# A minibinder on the helical face of a sigma24-like protein

The surface covered by our binder is built from helices, with a hydrophobic strip bordered by polar side chains and an acidic patch. It belongs to a sigma24-like specialized sigma subunit of DNA-directed RNA polymerase from Bacteroidota. The binder has 63 residues and meets this surface mainly through its second and third helices. All structures and binding effects here are computed, so however reasonable they look, none is a measurement.

Target sequence: MYDIFSTVEDKFLLDLIEKAKNKDQKSQTKLINKFWVSVFSFVMKKVKNEIEADEITVNVFSKVLSKIDLYDPNFQFKTWVLTIAQNTIIDYWRKKNRDSETSIEYMEEFRNTLVKSPEELLISEEEDKEIIKVIESLEANYQEIINLRFFEEKSIKEISDILNISVSNTKVRIMRAKKVLKELLKNNINGK

Starting binder: SYTREERRERLEEMIRRVEAFVRAGGSDTEALVLHLLKPAERFFRDGNYEAFDKAIDLLFTMV

The predicted pose of the binder on its target:
């Protein structure tokens, strides 16, 4: 049985969204203020650089306001905003790759983006939404295995023990993470 | 798109509006407005005009 306060909050949020679609400045401001900390925290966990996190977060809310007509109310609004944030982070790193040669500097920045932070898990616990967890789990799985293998240089056996999964599963996850990383690098080159 | 001088004028106008917004008091968005002004000034100083324009547009929505 749903909590009456939870139902009221959802109706309030939907009303703000509809007014923001109609360019009501007060409602747009309330949406930005309501989600700013969540977006900034999400971005900060992935980039680990306050100056870059400020730029990305500004870009996220610029996109949220410009794309708000595309929001499908069958999905949680916070999940939609965080999906924009994730895509904005990816686009940010793609732009840095186009502005610099394919280089060791690009790979260092990409590794830093993939480094998992315990703070991401703590924030997710406060916002225990299945869709947000799915999005972060897809990246967290790749981020964790990439960090352990390529940045901390753990052996496959050590990773298997750390993650409490089989050696075979560890090998499969490493292979999948390498494929995803290779496709991201390929897409950056072709995006020029 | 804006020239650097036009952007300077927009920044100066925003600073005036933020000062008035803070002086009026009582807004629950005051902390966010004050926070966002600092990176906006940094973006202008560093010549990051794409980020500057987006930050200023957000601030004009808020104040």
């Amino acid at each position: 049985m749903y909590d009456i306060f939870s139902t009221v909050e959802d109706k309030f949020l939907l009303d703000l969204i509809e007014k923001a679609k109609n360019k009501d400045q007060k409602s747009q401001t309330k949406l930005i203020n309501k989600f700013w900390v969540s977006v900034f925290s999400f971005v900060m966990k992935k980039v680990k650089n306050e100056i870059e996190a400020d730029e990305i977060t500004v870009n996220v809310f610029s996109k949220v306001l410009s794309k708000i007509d595309l929001y499908d109310p069958n999905f949680q609004f916070k999940t939609w905003v965080l999906t924009i944030a994730q895509n904005t982070i990816i686009d940010y790193w793609r732009k840095k790759n186009r502005d610099s040669e394919t280089s060791i500097e690009y790979m260092e920045e990409f590794r830093n983006t993939l480094v998992k932070s315990p703070e991401e898990l703590l924030i997710s616990e406060e916002e225990d939404k299945e869709i947000i967890k799915v999005i972060e789990s897809l990246e967290a799985n790749y981020q964790e295995i990439i960090n352990l293998r390529f940045f901390e240089e753990k052996s496959i056996k050590e990773i298997s023990d750390i993650l409490n999964i089989s050696v075979s599963n560890t090998k499969v996850r490493i292979m999948r993470a390498k494929k995803v990383l290779k496709e991201l690098l390929k897409n950056n080159i072709n995006g020029k | 798109s804006y020239t650097r001088e036009e952007r300077r004028e927009r920044l100066e106008e925003m600073i005036r509006r933020v000062e008035a917004f803070v002086r009026a008091g009582g807004s629950d968005t005051e902390a966010l407005v004050l926070h966002l002004l600092k990176p906006a000034e940094r973006f202008f100083r560093d010549g990051n005009y794409e980020a500057f324009d987006k930050a200023i547009d957000l601030l004009f929505t808020m104040v």

On the target, I32, W36, V58 and F61 form the strip, and D54 and E55 form the acidic patch. Each mutant is made from the running best and compared with it, beginning with the starting binder.

## The rim and the acidic patch

The first mutant combines D28→K and R42→Y. Binder D28, in a loop, only grazes target N33, while binder R42 rests against target I51. The pair is predicted to diminish binding sharply. Y42 still meets I51, and K28 reaches target E153, outside the original site, hydrogen bonding to its backbone. Both replacements change the binder's charge, but we cannot tell which one causes the loss.

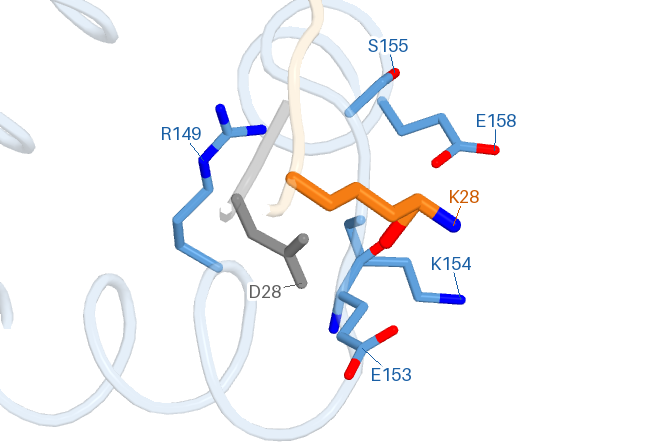
D28→K near target R149, E153 and K154, with the old side chain gray, the new one orange and target residues blue. These views use one predicted model apiece and draw its polar contacts as dashes; the text goes by what most predictions agree on, which may be fewer bonds.

Binder A51, in the third helix, sits against target E55. With A51→Y, the mutant underperforms badly in silico and has no reliable bound pose. A likely explanation is that the helix passes too close to the target here to accommodate a ring.

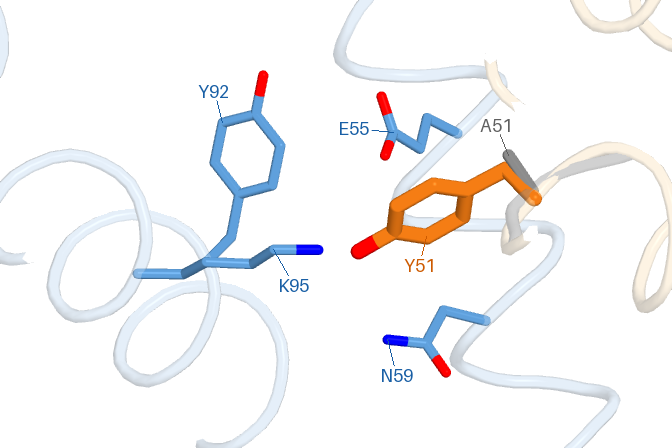
A51→Y overlaid on the earlier pose, with target E55, N59, Y92 and K95.

P39→Y replaces a proline in the binder's second helix that lies against target D54. This is predicted to be damaging. The tyrosine keeps D54 and adds target I51, but binder M62 loses its distant contact with target I32. Extra bulk at one end may disturb the fit at the other.

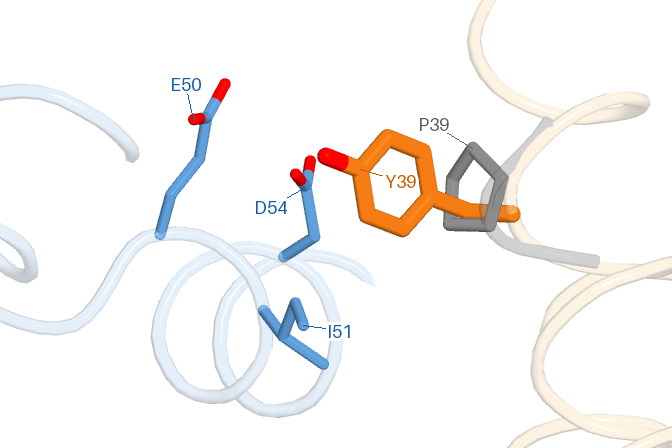
P39→Y beside target E50, I51 and D54.

## The hydrophobic strip

Binder L32 nestles among target I32, N33 and W36. The replacement L32→K is predicted to diminish binding greatly, and no dependable pose emerges. Burying a charged amine against isoleucine and tryptophan probably costs hydration that the site cannot repay.

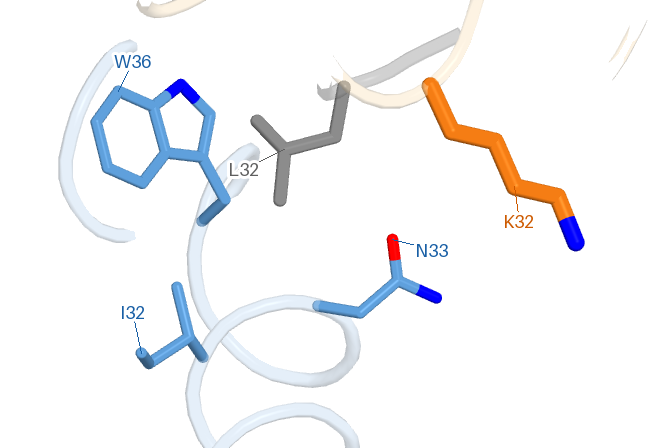
L32→K overlaid on the earlier pose, with target I32, N33 and W36.

Further along the strip, binder L58 contacts target V58 and F61. The L58→M mutant underperforms in silico. Methionine keeps both partners and adds target I32, yet the binder moves: its T61 gains packing with target Q25, while its K54 stops packing against target N59. The longer, more flexible side chain may seat the helix less precisely than branched leucine does.

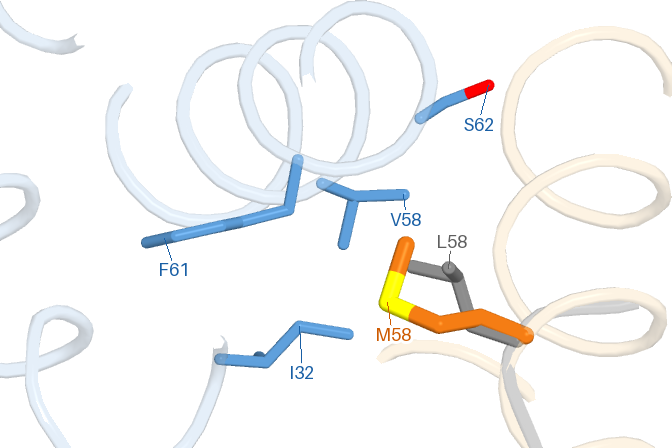
L58→M with target I32, V58, F61 and S62, the old binder overlaid on the new pose.

L58→Y puts an aromatic ring in place of the same leucine, facing target V58 and F61. The replacement is predicted to be severely damaging, and the binder's placement becomes uncertain. Tyrosine is probably too large and rigid for the space, and its hydroxyl would need a partner.

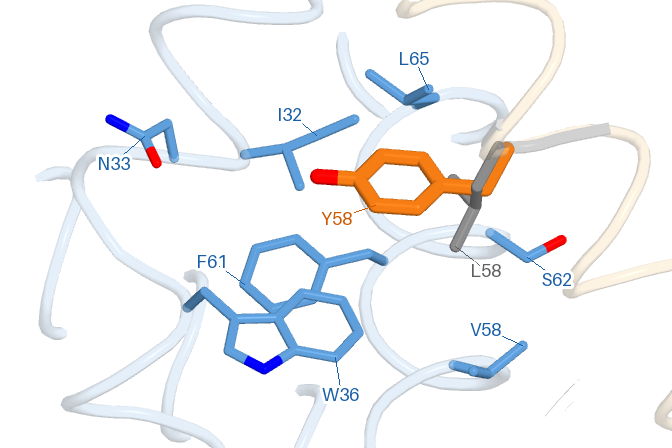
L58→Y overlaid on the earlier pose, among target I32, W36, V58 and F61.

With L58→R, that leucine's contacts with target V58 and F61 are offered to a long, charged side chain. This mutant underperforms by a wide margin in silico, also without a trustworthy pose. Together, these replacements suggest that the site selects for both nonpolar character and leucine's shape.

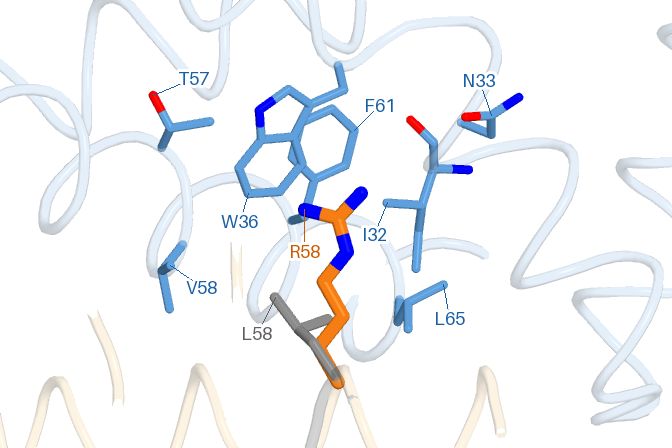
L58→R overlaid on the earlier pose, among target I32, W36, V58 and F61.

Near the binder's C-terminus, M62 lies across target T29 and I32. M62→T is predicted to diminish binding steeply, leaving no convincing bound arrangement. Threonine is shorter, more polar and less suited to a helix, so it probably cannot cover the same surface.

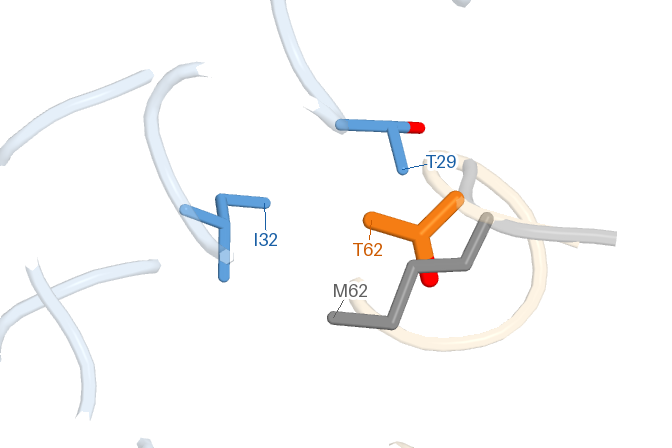
M62→T overlaid on the earlier pose, with target T29 and I32.

## The two ends of the second helix

Binder F43 lays its ring against target D54 and E55. For F43→N, the prediction is a large loss of binding. Asparagine hardly reaches E55, and the binder shifts, with new contacts to target Q25, T29 and I32. Meanwhile binder P39, R42 and N48 lose target D54, I51 and E55, respectively. The ring seems to hold this whole end in place, a reminder that acidic residues also offer carbon atoms to pack against.

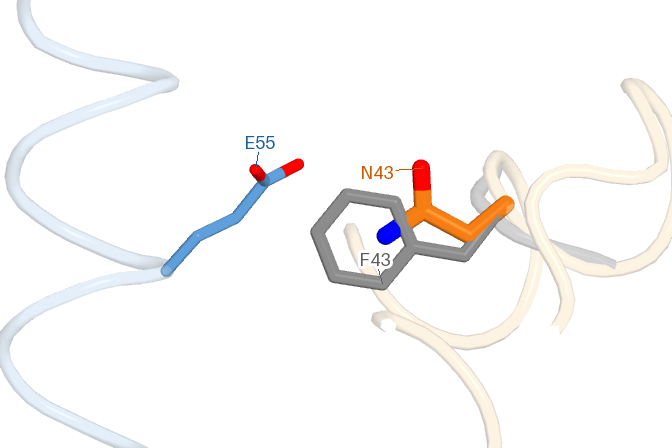
F43→N beside target E55, the old binder overlaid on the new pose.

L32→H returns to the binder leucine that touches target I32, N33 and W36. It is predicted to be highly damaging, and the model finds no secure pose. Histidine need not be charged, so this result and the lysine mutant together suggest that polarity or altered shape is enough to spoil the fit.

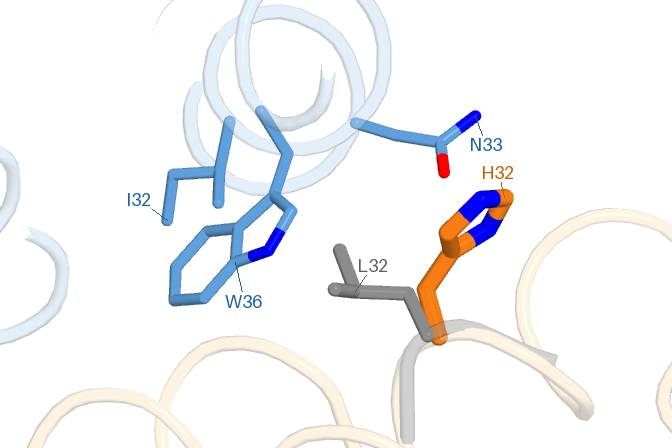
L32→H overlaid on the earlier pose, with target I32, N33 and W36.

The next mutant pairs M14→V with T29→A. Binder M14, in the first helix, has no lasting contact with the target, while binder T29 touches target T29 and N33. The pair outperforms in silico and becomes the running best. V14 likewise makes no stable contact, and A29 keeps only N33. Binder D28 gains a backbone hydrogen bond with N33, and binder T61 switches its backbone hydrogen bond from target T29 to Q25. Alanine may let the helix settle closer, or valine may alter the binder's own packing; the two effects cannot be separated.

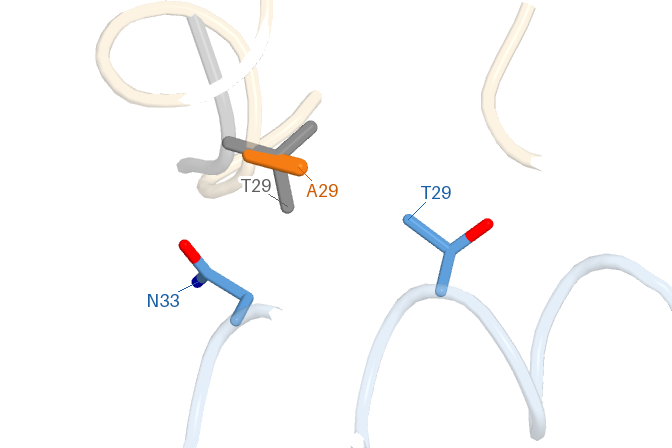
T29→A on the binder, beside target T29 and N33.

## Around target E55, V58 and W36

N48→Q and L58→M now come together. Binder N48 hydrogen bonds to target E55 from a loop, and binder L58 is the leucine facing target V58 and F61. The combination is predicted to diminish binding substantially. Q48 retains the hydrogen bond, while M58 contacts target V58 and S62. The binder moves, losing contacts at target I32 and N33 and reaching I156, K171 and K178 outside the original site. Methionine was unfavorable alone on the starting binder and may contribute here, but glutamine's share is unknown.

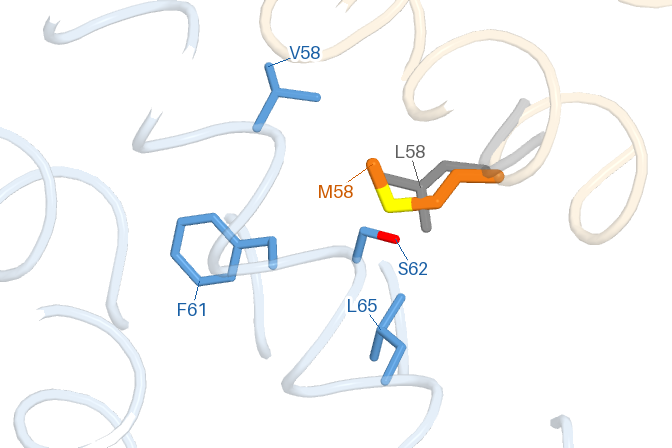
L58→M with target V58, F61, S62 and L65, the old binder overlaid on the new pose.

F43→Y adds a single hydroxyl to the binder ring that covers target D54 and E55. The mutant underperforms heavily in silico, and its pose cannot be assigned reliably. There may be no room for the hydroxyl, or no partner for it once buried. With the asparagine result, this points to a need for phenylalanine's size and nonpolar tip.

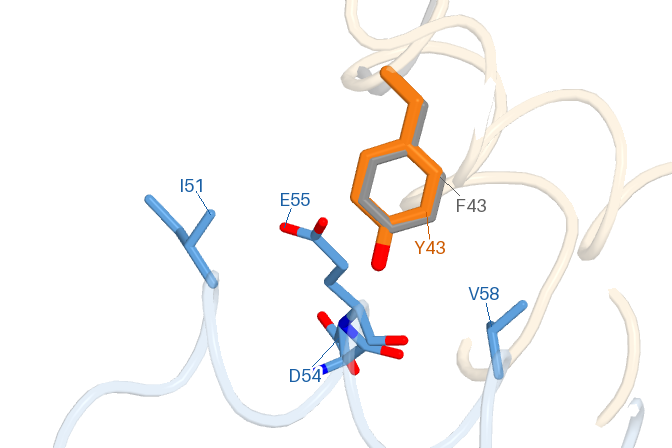
F43→Y overlaid on the earlier pose, with target I51, D54, E55 and V58.

A51→Y is tried again, this time on the running best that carries V14 and A29, replacing the alanine that touches target E55. It is predicted to be very damaging here too. A pose does emerge, with tyrosine against target E55 and N59, but the added contact brings no net benefit. Crowding remains a plausible reason on both backgrounds.

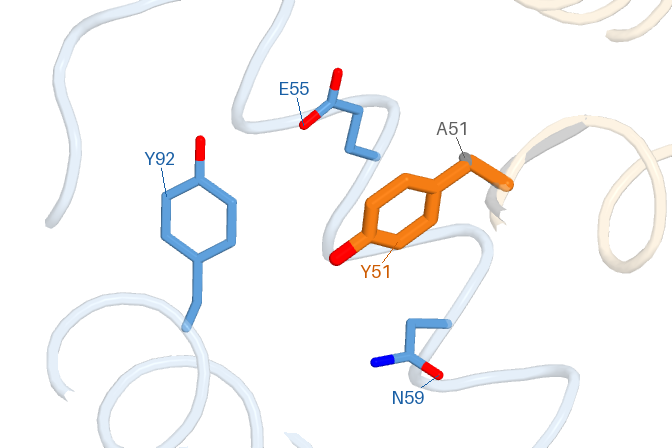
A51→Y beside target E55, N59 and Y92.

Binder L36 leans on target W36. Enlarging it through L36→F is predicted to diminish binding strongly. The ring reaches target I32, W36 and V58, and binder H35 also meets the tryptophan. However, binder L32 loses that tryptophan, and binder D28 and A29 lose target N33. Phenylalanine appears to make its contacts by displacing its neighbors.

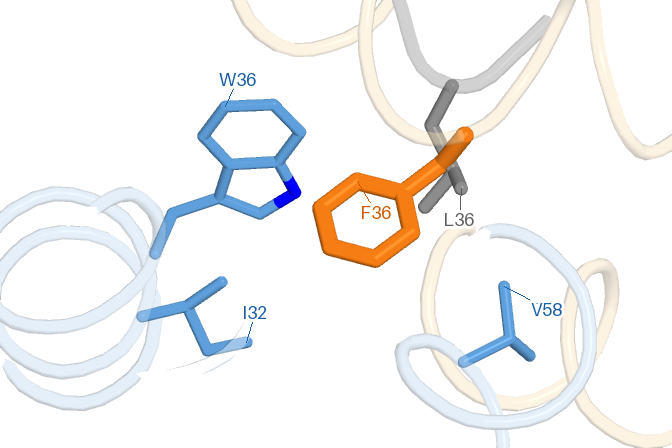
L36→F with target I32, W36 and V58, the old binder overlaid on the new pose.

## The polar border

Binder T61 touches target Q28 and makes a backbone hydrogen bond with target Q25. T61→I is predicted to boost binding, and this mutant becomes the running best. The pose adjusts so that isoleucine packs against Q25, without the earlier hydrogen bond or Q28 contact. A larger nonpolar group may cover glutamine's methylene groups better, and isoleucine also suits a helix somewhat better than threonine.

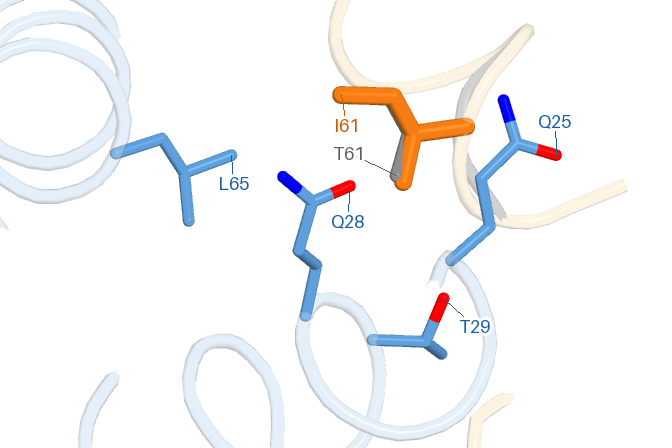
T61→I with target Q25, Q28, T29 and L65, the old binder overlaid on the new pose.

In the running best, binder D28 forms a backbone hydrogen bond with target N33. D28→T is predicted to be strongly damaging. The binder shifts, threonine only brushes N33, and binder A29 loses N33 as well. Aspartate may set the local geometry where the loop enters the second helix, though the contacts do not show why threonine cannot do the same.

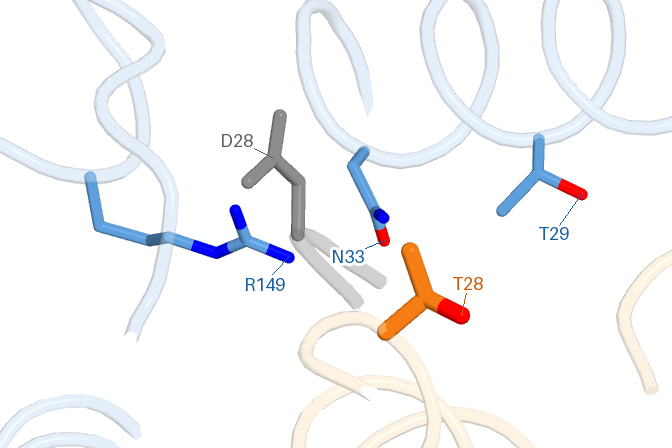
D28→T with target T29, N33 and R149, the old binder overlaid on the new pose.

P39→A changes the binder proline that rests on target D54. The replacement is predicted to be advantageous and is carried forward. Alanine scarcely touches D54, but the pose shifts and binder I61 gains target Q28. Unlike proline, alanine can donate a backbone hydrogen bond within the helix, and it does so without the bulk of the unfavorable tyrosine. The gain may therefore come from helix geometry more than from direct contact.

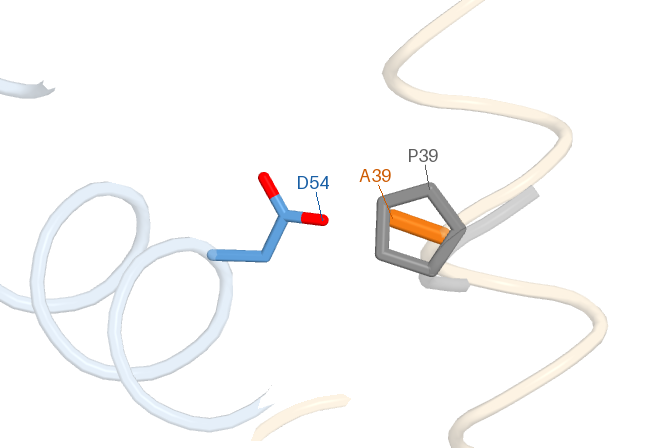
P39→A beside target D54.

## What this surface asks of a binder

The best design overall carries M14→V, T29→A, T61→I and P39→A. It far outperforms the starting binder in silico, and its interface is modelled with confidence.

Final binder: SYTREERRERLEEVIRRVEAFVRAGGSDAEALVLHLLKAAERFFRDGNYEAFDKAIDLLFIMV

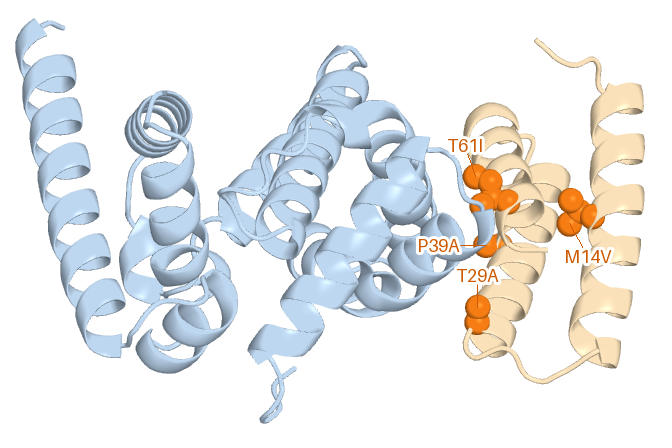
The whole final complex, with the target pale blue, the binder pale orange and side chains that differ from the start as orange spheres.

The predictions favor closely fitted aliphatic side chains along the hydrophobic strip. Binder L32 and L36 meet target W36, binder A55 and L58 meet target V58, and L58 also reaches target F61. Binder M62 covers target T29 and I32, with nonpolar I61 beside it against target Q25 and Q28.

At the acidic patch, they favor phenylalanine at binder position 43 and small alanines at 39 and 51. Polar contacts complete the modelled interface: binder H35 hydrogen bonds to target D54, binder N48 to target E55, and binder K54 to target N59, although no mutant isolates their value. At target N33, the preferred design keeps binder D28 next to A29, an alanine tested only together with V14.

The predictions argue against polar or charged side chains at binder positions 32, 58 and 62, and against aromatic bulk at 36, 39, 51 and 58. Even conservative replacements, such as methionine at 58 or tyrosine at 43, are disfavored. On this surface, a side chain that adds contacts of its own is often predicted to cost more than it brings, so judge each replacement by how the whole binder sits.